# Side-chain swaps in a minibinder against a DUF2529 domain-containing protein

The binder covers a largely helical surface of a DUF2529 domain-containing protein from Bacillales. A helix bearing acidic, basic and hydrophobic side chains runs through the middle, with a short helix and loop on one side and the protein's acidic C-terminus on the other. The binder has 82 residues and meets this surface with two helices.

Target sequence: MLKMFSTQLTGLFNRIQDKEEFSIEDGARLLAQAAVGDGSIYICGLKEMAAVEAEATEGAEPLVSAKKWTALDEIQEADRVLLLSRYSRDKEAVEIARALTEKNIPFVAVSTAVENNSDDLTSLADIHIDLRLVKGLLPNEEGGRFGYPSSIAALFVYFALKLTIDEIIAEYE

Starting binder: SDEEKIKKLLKRLEKAEKRFDFYLEKYEKFKKDIKKLPPEDRAKLDRKLRKAVVRINIYADLIRLLREKLEKIEKKIEKEES

The predicted pose of the binder on its target:
Amino acid sequence: MLKMFSTQLTGLFNRIQDKEEFSIEDGARLLAQAAVGDGSIYICGLKEMAAVEAEATEGAEPLVSAKKWTALDEIQEADRVLLLSRYSRDKEAVEIARALTEKNIPFVAVSTAVENNSDDLTSLADIHIDLRLVKGLLPNEEGGRFGYPSSIAALFVYFALKLTIDEIIAEYE
Amino acid sequence: SDEEKIKKLLKRLEKAEKRFDFYLEKYEKFKKDIKKLPPEDRAKLDRKLRKAVVRINIYADLIRLLREKLEKIEKKIEKEES
């Protein structure tokens, strides 16, 4: 089981790397605008995505200019937001995305894109990065799937963004 | 070395210019396509236009920065050679 999970997780990382390269570059550059422009990068991780908030603000190598999201009222024009949710249509995530759009705050959204007939994170965000974790990584005995490592996938994307942002900041020095 | 810095900057500038051109072409295509639509259908493409503009501005700023860095190094070399 552990070997299968590890193999499937590595496959997921490779798919994200292959398919989301440009969105990650674009997202990193959007977020870096805050750091070079005297703003903050607010990290809003819903539910299990709060792991990214902890990594960005309290990790061994914190993200430059990162702050934990608390309220929209704190967000100013120079700030940027990294919004993370499990699915692109999650209600709370969409509500935050609409509020950011109305306030003209540029933001990056990270979530698994799922089919939706109305606005979701894929349409509302300036840049959307797809986690591509639609189904659990492991088969069960009833033909279903389990093992949904959404926070692990989000942390992989977070590190891709963080490392790219660091390179971007170094360009200004 | 200054030569290695210039080589790295030129490679990054080329990539930034290609990204800028790619998004500019998308913007121009959306702008032309939106003019062909009735006013009530134009909102469907307005968001795509906004997203293209965000990316164009990102890479325009990057190109400007990289050209400024190249200019500084080239001026430094010219002074050392004179």

All structures and binding changes described here are computational predictions, not experimental observations. Each round is compared with the parent, the best design up to that point. Swapped residues always belong to the binder, and the partners they touch belong to the target.

## The target's C-terminal edge

Round 1 makes R12V+K69R. Arg12 forms a salt bridge with target Glu171 but lies near the like-charged Arg29, while Lys69 hydrogen-bonds to the Glu171 backbone and rests on Tyr172. The pair is predicted to impair binding and is dropped. Val12 has no steady partner, and Arg69 adds a backbone bond to Tyr172, which may not make up for the lost salt bridge.

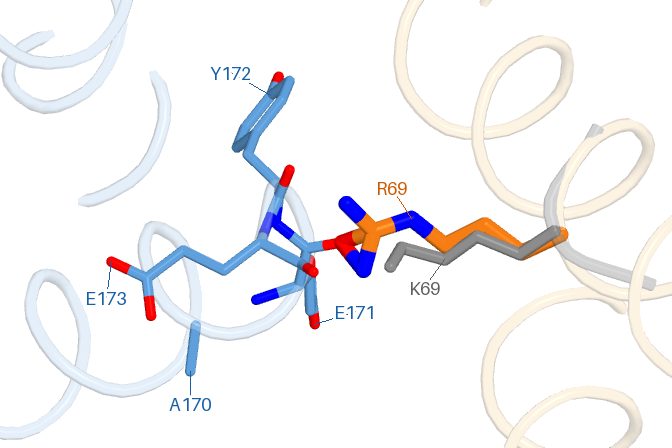
K69R beside target Glu171 and Tyr172, with the old side chain gray, the new one orange and target residues blue. Throughout, dashed lines are the polar contacts of just the one model drawn; only those that persist from model to model count as bonds in the text.

Round 2, R12V+L65K, replaces the same arginine and a leucine that packs against target Glu171 and Tyr172. Binding is again predicted to suffer. Val12 touches Glu171 and binder Lys15 gains a salt bridge to Glu25, but Lys65 keeps only Tyr172. Lysine may cover this edge less well than leucine.

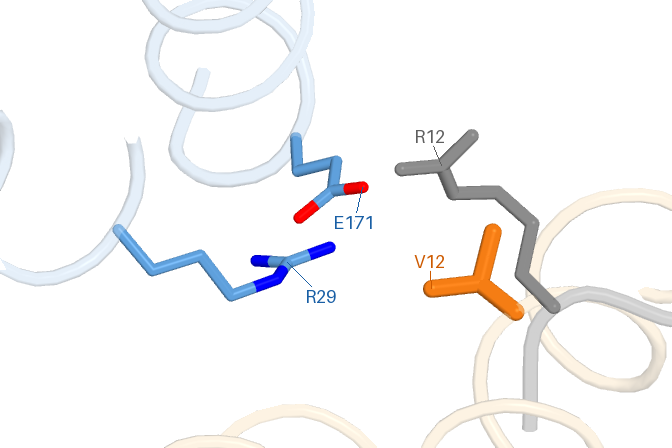
R12V with target Arg29 and Glu171.

## The central helix and its flanks

In round 3, R19Y+V54F, the outgoing Arg19 lies on target Phe22 and pairs with Asp26, whereas Val54 only grazes Leu30 and Asp126. A large loss of binding is predicted, and the variant has no reliable placement. Losing the charge pair or crowding the interface with two rings could be responsible.

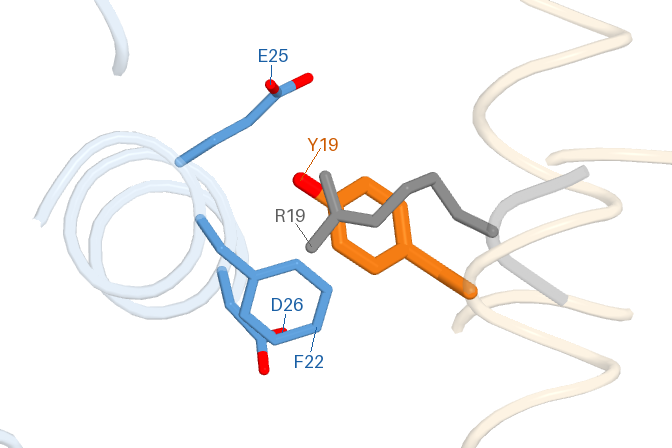
R19Y with target Phe22, Glu25 and Asp26.

Round 4 tests R19K+Y23R. Like Arg19, Tyr23 engages target Asp26, in its case through a hydrogen bond and packing. These swaps are predicted to impair binding severely. Lys19 pairs with Glu25 and Arg23 with Asp26, but the old packing contacts disappear, suggesting that positive charge alone is not enough here.

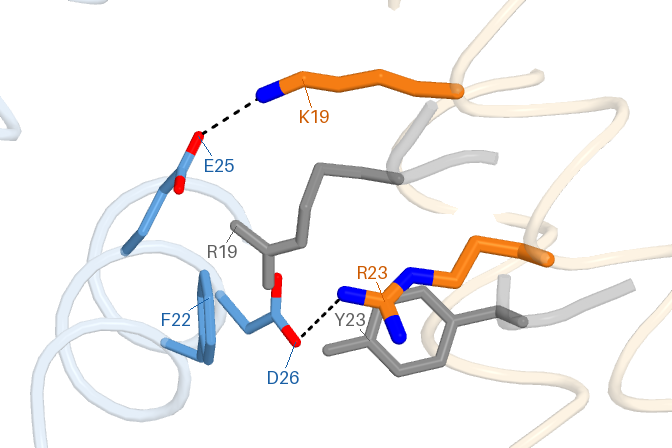
R19K+Y23R with target Phe22, Glu25 and Asp26.

Round 5 introduces K51H+R55S. Lys51 bonds to the backbone of target Thr122 and Ser123, and Arg55 links the Asp26 side chain to the Asp126 backbone. Predicted binding falls sharply, with no dependable pose. The shorter replacements probably cannot span these gaps.

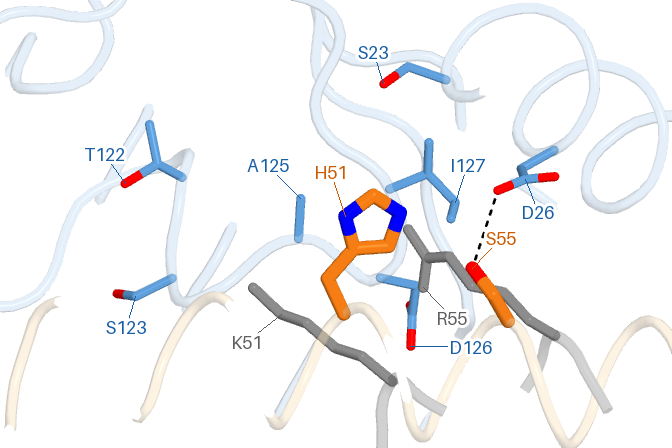
K51H+R55S with target Asp26, Thr122, Ser123 and Asp126.

R12H+R47I, in round 6, removes the salt bridge to target Glu171 and an arginine resting on Ser123 and Leu124. The combination is predicted to impair binding. His12 merely brushes Glu171 and Ile47 hardly reaches Ser123, so both flanks appear to lose contact with nothing gained elsewhere.

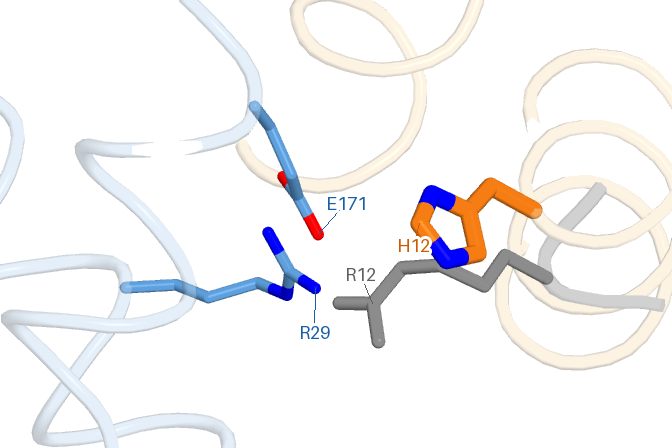
R12H with target Arg29 and Glu171.

Round 7, R19I+K51S, alters the partner of target Phe22 and Asp26 together with the lysine at Thr122 and Ser123. The prediction is weaker binding. Ser51 finds the Asp126 backbone, but Ile19 makes no lasting contact, probably because it lacks arginine's reach and charge.

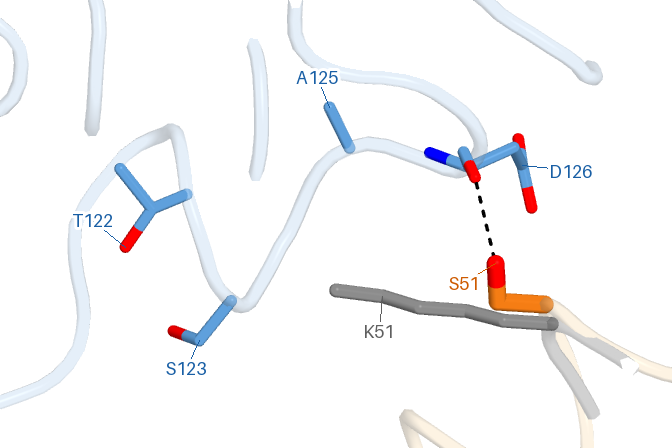
K51S with target Thr122, Ser123 and Asp126.

Round 8 applies R19S+R50E to two arginines that form salt bridges with target Asp26 and Asp126, respectively. The swaps are predicted to impair binding greatly, and the binder's position becomes uncertain. Both charge pairs are removed, and Glu50 may repel Asp126.

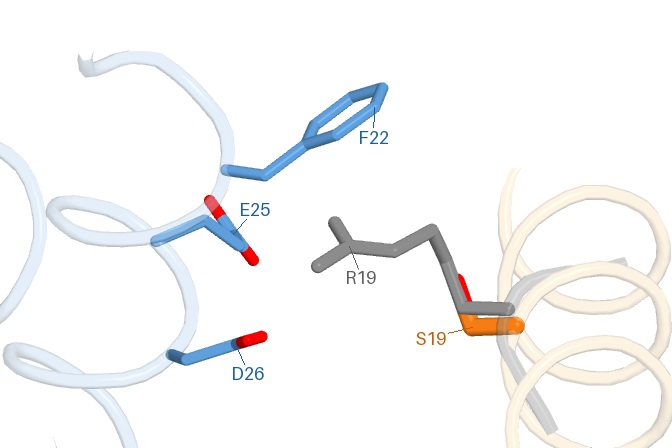
R19S, laid onto the parent's pose, with target Phe22, Glu25 and Asp26.

In round 9, K51F+Y59K replaces the lysine bonded to target Thr122 and Ser123 and a tyrosine that hydrogen-bonds to Asp26 and lies against Arg29. Much weaker binding is predicted, without a trustworthy pose. Phenylalanine cannot donate lysine's hydrogen bonds, and Lys59 may bring a positive charge too near Arg29.

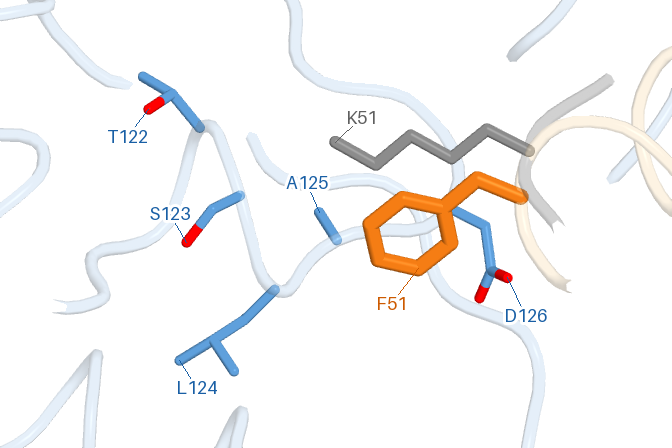
K51F with target Thr122, Ser123 and Asp126.

Round 10 makes K51Y+R55E, changing the residues that hold the backbone of target Thr122, Ser123 and Asp126 and pair with Asp26. This is predicted to impair binding heavily, and no convincing complex emerges. A likely cause is the negative charge placed between two target aspartates.

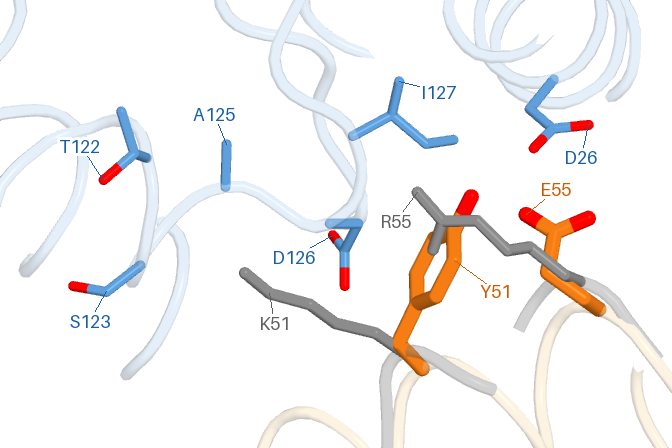
K51Y+R55E, laid onto the parent's pose, with target Asp26, Ser123 and Asp126.

## Around target Asp26 and Arg29

Round 11 combines Y23P+L62F. Tyr23 bonds to target Asp26, and Leu62 packs against Arg29. The variant is predicted to bind less well, so the starting design remains the parent. Phe62 reaches both Arg29 and Glu171, but Pro23 loses Asp26 and may distort the first helix, which could mask any benefit from the ring.

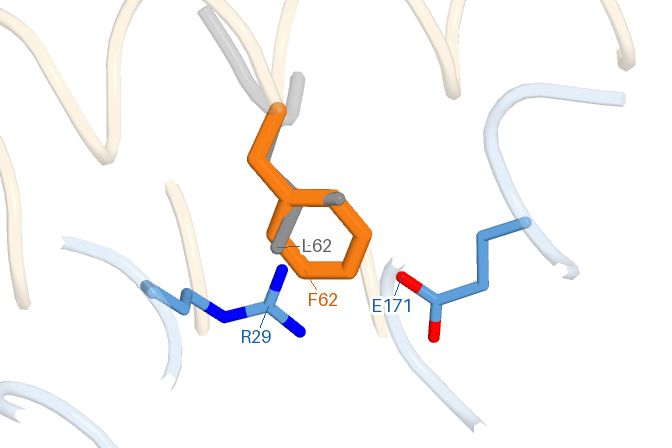
L62F with target Arg29 and Glu171.

Round 12, F22M+L62W, changes the binder's own Phe22, which has no steady partner, and the leucine on target Arg29. The pair is predicted to improve binding greatly and becomes the parent. Met22 packs against target Phe22, while Trp62 covers Arg29 and Glu171 and hydrogen-bonds to the latter. Binder Arg19 loses its Asp26 salt bridge, and Lys15 gains one to Glu25. Tryptophan's broad ring and hydrogen-bond donor plausibly suit this site, although either swap could drive the gain.

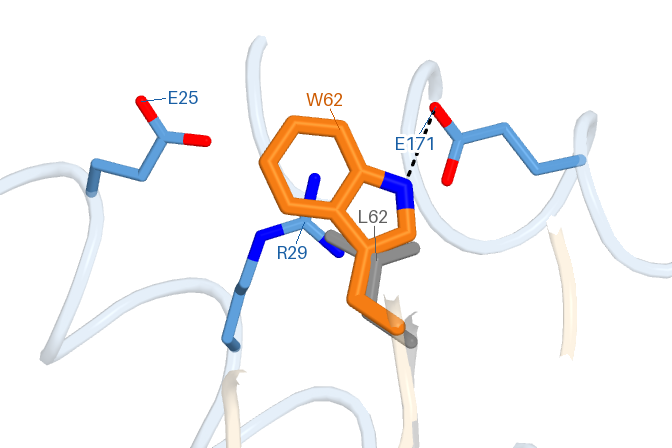
L62W with target Glu25, Arg29 and Glu171.

Round 13 tries Y23Q+R47H. In this parent, Tyr23 still bonds to target Asp26, and Arg47 pairs with Asp119 and touches Ser123. Predicted binding drops steeply. The pose shifts, Gln23 holds nothing steadily, His47 only skims Thr101 and Asp119, and Met22 leaves target Phe22. Losing two separate anchors probably lets the binder slide.

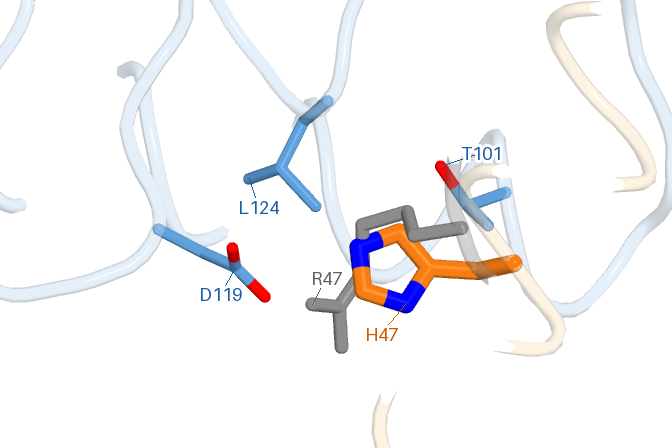
R47H with target Thr101, Asp119 and Leu124, with the old binder laid onto the new pose.

Round 14, R55E+I58H, replaces the arginine spanning target Asp26 and Asp126 and an isoleucine packed against Arg29 and Leu30. The swaps are predicted to impair binding severely, leaving the pose unresolved. Charge reversal is again a suspect, and polar histidine may fit poorly against Leu30.

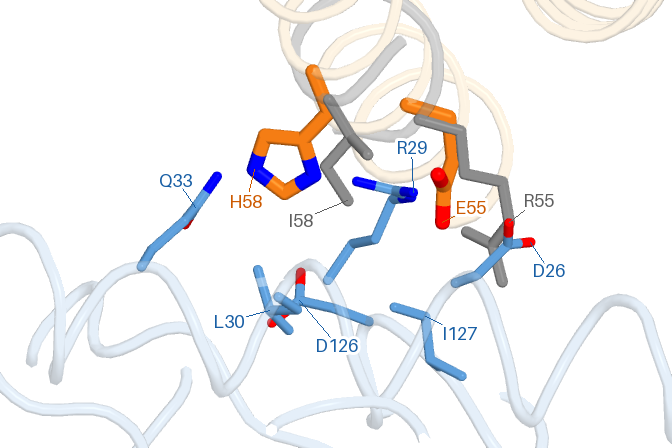
R55E+I58H, laid onto the parent's pose, with target Asp26, Arg29, Leu30 and Asp126.

In round 15, Y23I+K69M exchanges the hydrogen-bond donors to target Asp26 and the Glu171 backbone. A major loss of binding is predicted, and the binder cannot be placed with confidence. Neither new side chain can supply those bonds, which may explain the result.

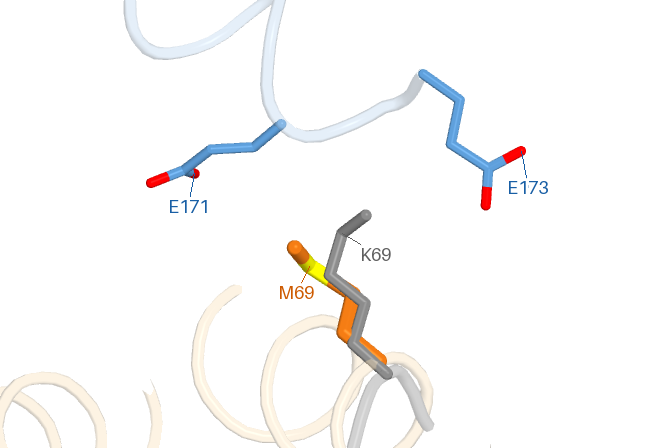
K69M, laid onto the parent's pose, with target Glu171 and Glu173.

Round 16 makes I58Q+Y59T at neighbors that together cover target Asp26, Arg29 and Leu30. This variant is predicted to bind far less well and has no settled pose. A polar amide and a short threonine probably strip packing from the center of the interface.

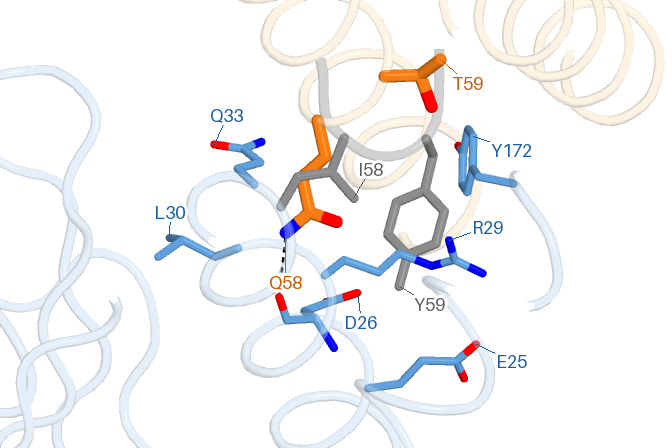
I58Q+Y59T with target Asp26, Arg29 and Leu30.

## Along the central helix and toward Glu171

Round 17 tests R12V+D61W. Arg12 pairs with target Glu171, and Asp61 has no steady partner. The swaps are predicted to improve binding and are carried forward. In a shifted pose, Val12 touches Glu171 and Trp61 packs against Gln33 and Val36. Binder Arg19 regains Asp26 and Arg55 reaches Ile127, while Lys15 and Arg47 lose their salt bridges. Since R12V accompanied predicted losses earlier, the new tryptophan packing is the likelier source of the gain, though neither swap is tested alone.

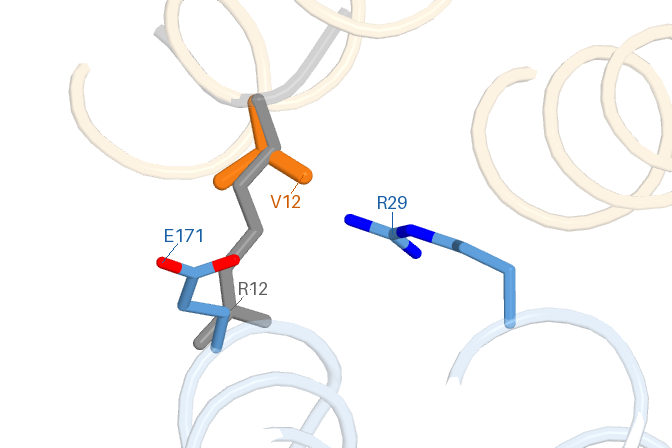
R12V with target Arg29 and Glu171, with the old binder laid onto the new pose.

Round 18 introduces K15R+Y59Q. Lys15 now lacks a steady partner, while Tyr59 bonds to target Asp26 and packs against it and Arg29. The pair is predicted to impair binding and is not kept. Arg15 forms salt bridges with Glu21 and Glu25 but approaches Arg29, and Gln59 retains the hydrogen bond without the packing. The tyrosine ring therefore seems useful, although repulsion from Arg29 may also contribute.

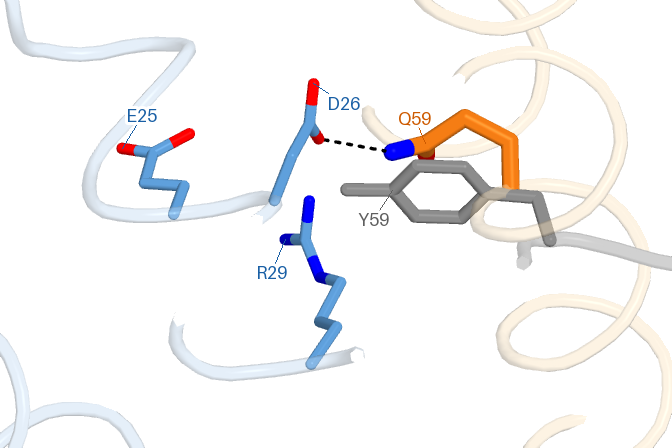
Y59Q with target Glu25, Asp26 and Arg29.

## The resulting interface

The best design comes from round 17 and carries R12V+F22M+D61W+L62W. It is predicted to bind far better than the starting design, with a confidently modelled interface.

Final binder: SDEEKIKKLLKVLEKAEKRFDMYLEKYEKFKKDIKKLPPEDRAKLDRKLRKAVVRINIYAWWIRLLREKLEKIEKKIEKEES

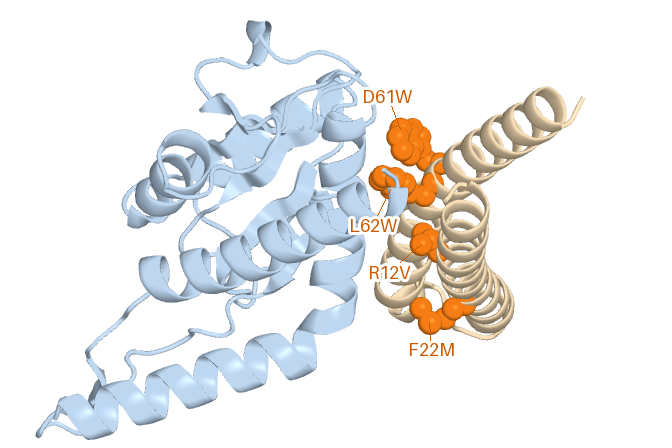
The final complex, with the target pale blue, the binder pale orange and the side chains that differ from the start as orange spheres.

Because every round changes two residues, preferences at single positions are inferences. The predictions favor surrounding target Asp26 with arginines at binder positions 19 and 55 and tyrosines at 23 and 59, which combine polar bonds with packing. Beside them, hydrophobic Ile58 covers target Arg29, Leu30 and Ile127, and flexible Met22 meets target Phe22.

Large aromatic side chains are favored at binder positions 61 and 62. In the final model both tryptophans cover target Gln33 and Val36, and Trp62 also packs against Arg29, Ala32 and Ile168. Binder Leu65 and Lys69 rest on target Tyr172 at the edge. The starting contacts of binder Arg12, Arg47, Arg50 and Lys51 appear less essential, as the final pose does without those salt bridges and backbone bonds.

The predictions argue against acidic side chains facing target Asp26 or Asp126, shortening the binder's arginines at 19 and 55, and trading its central tyrosines or Ile58 for residues that pack less. Extra positive charge near target Arg29 also warrants caution.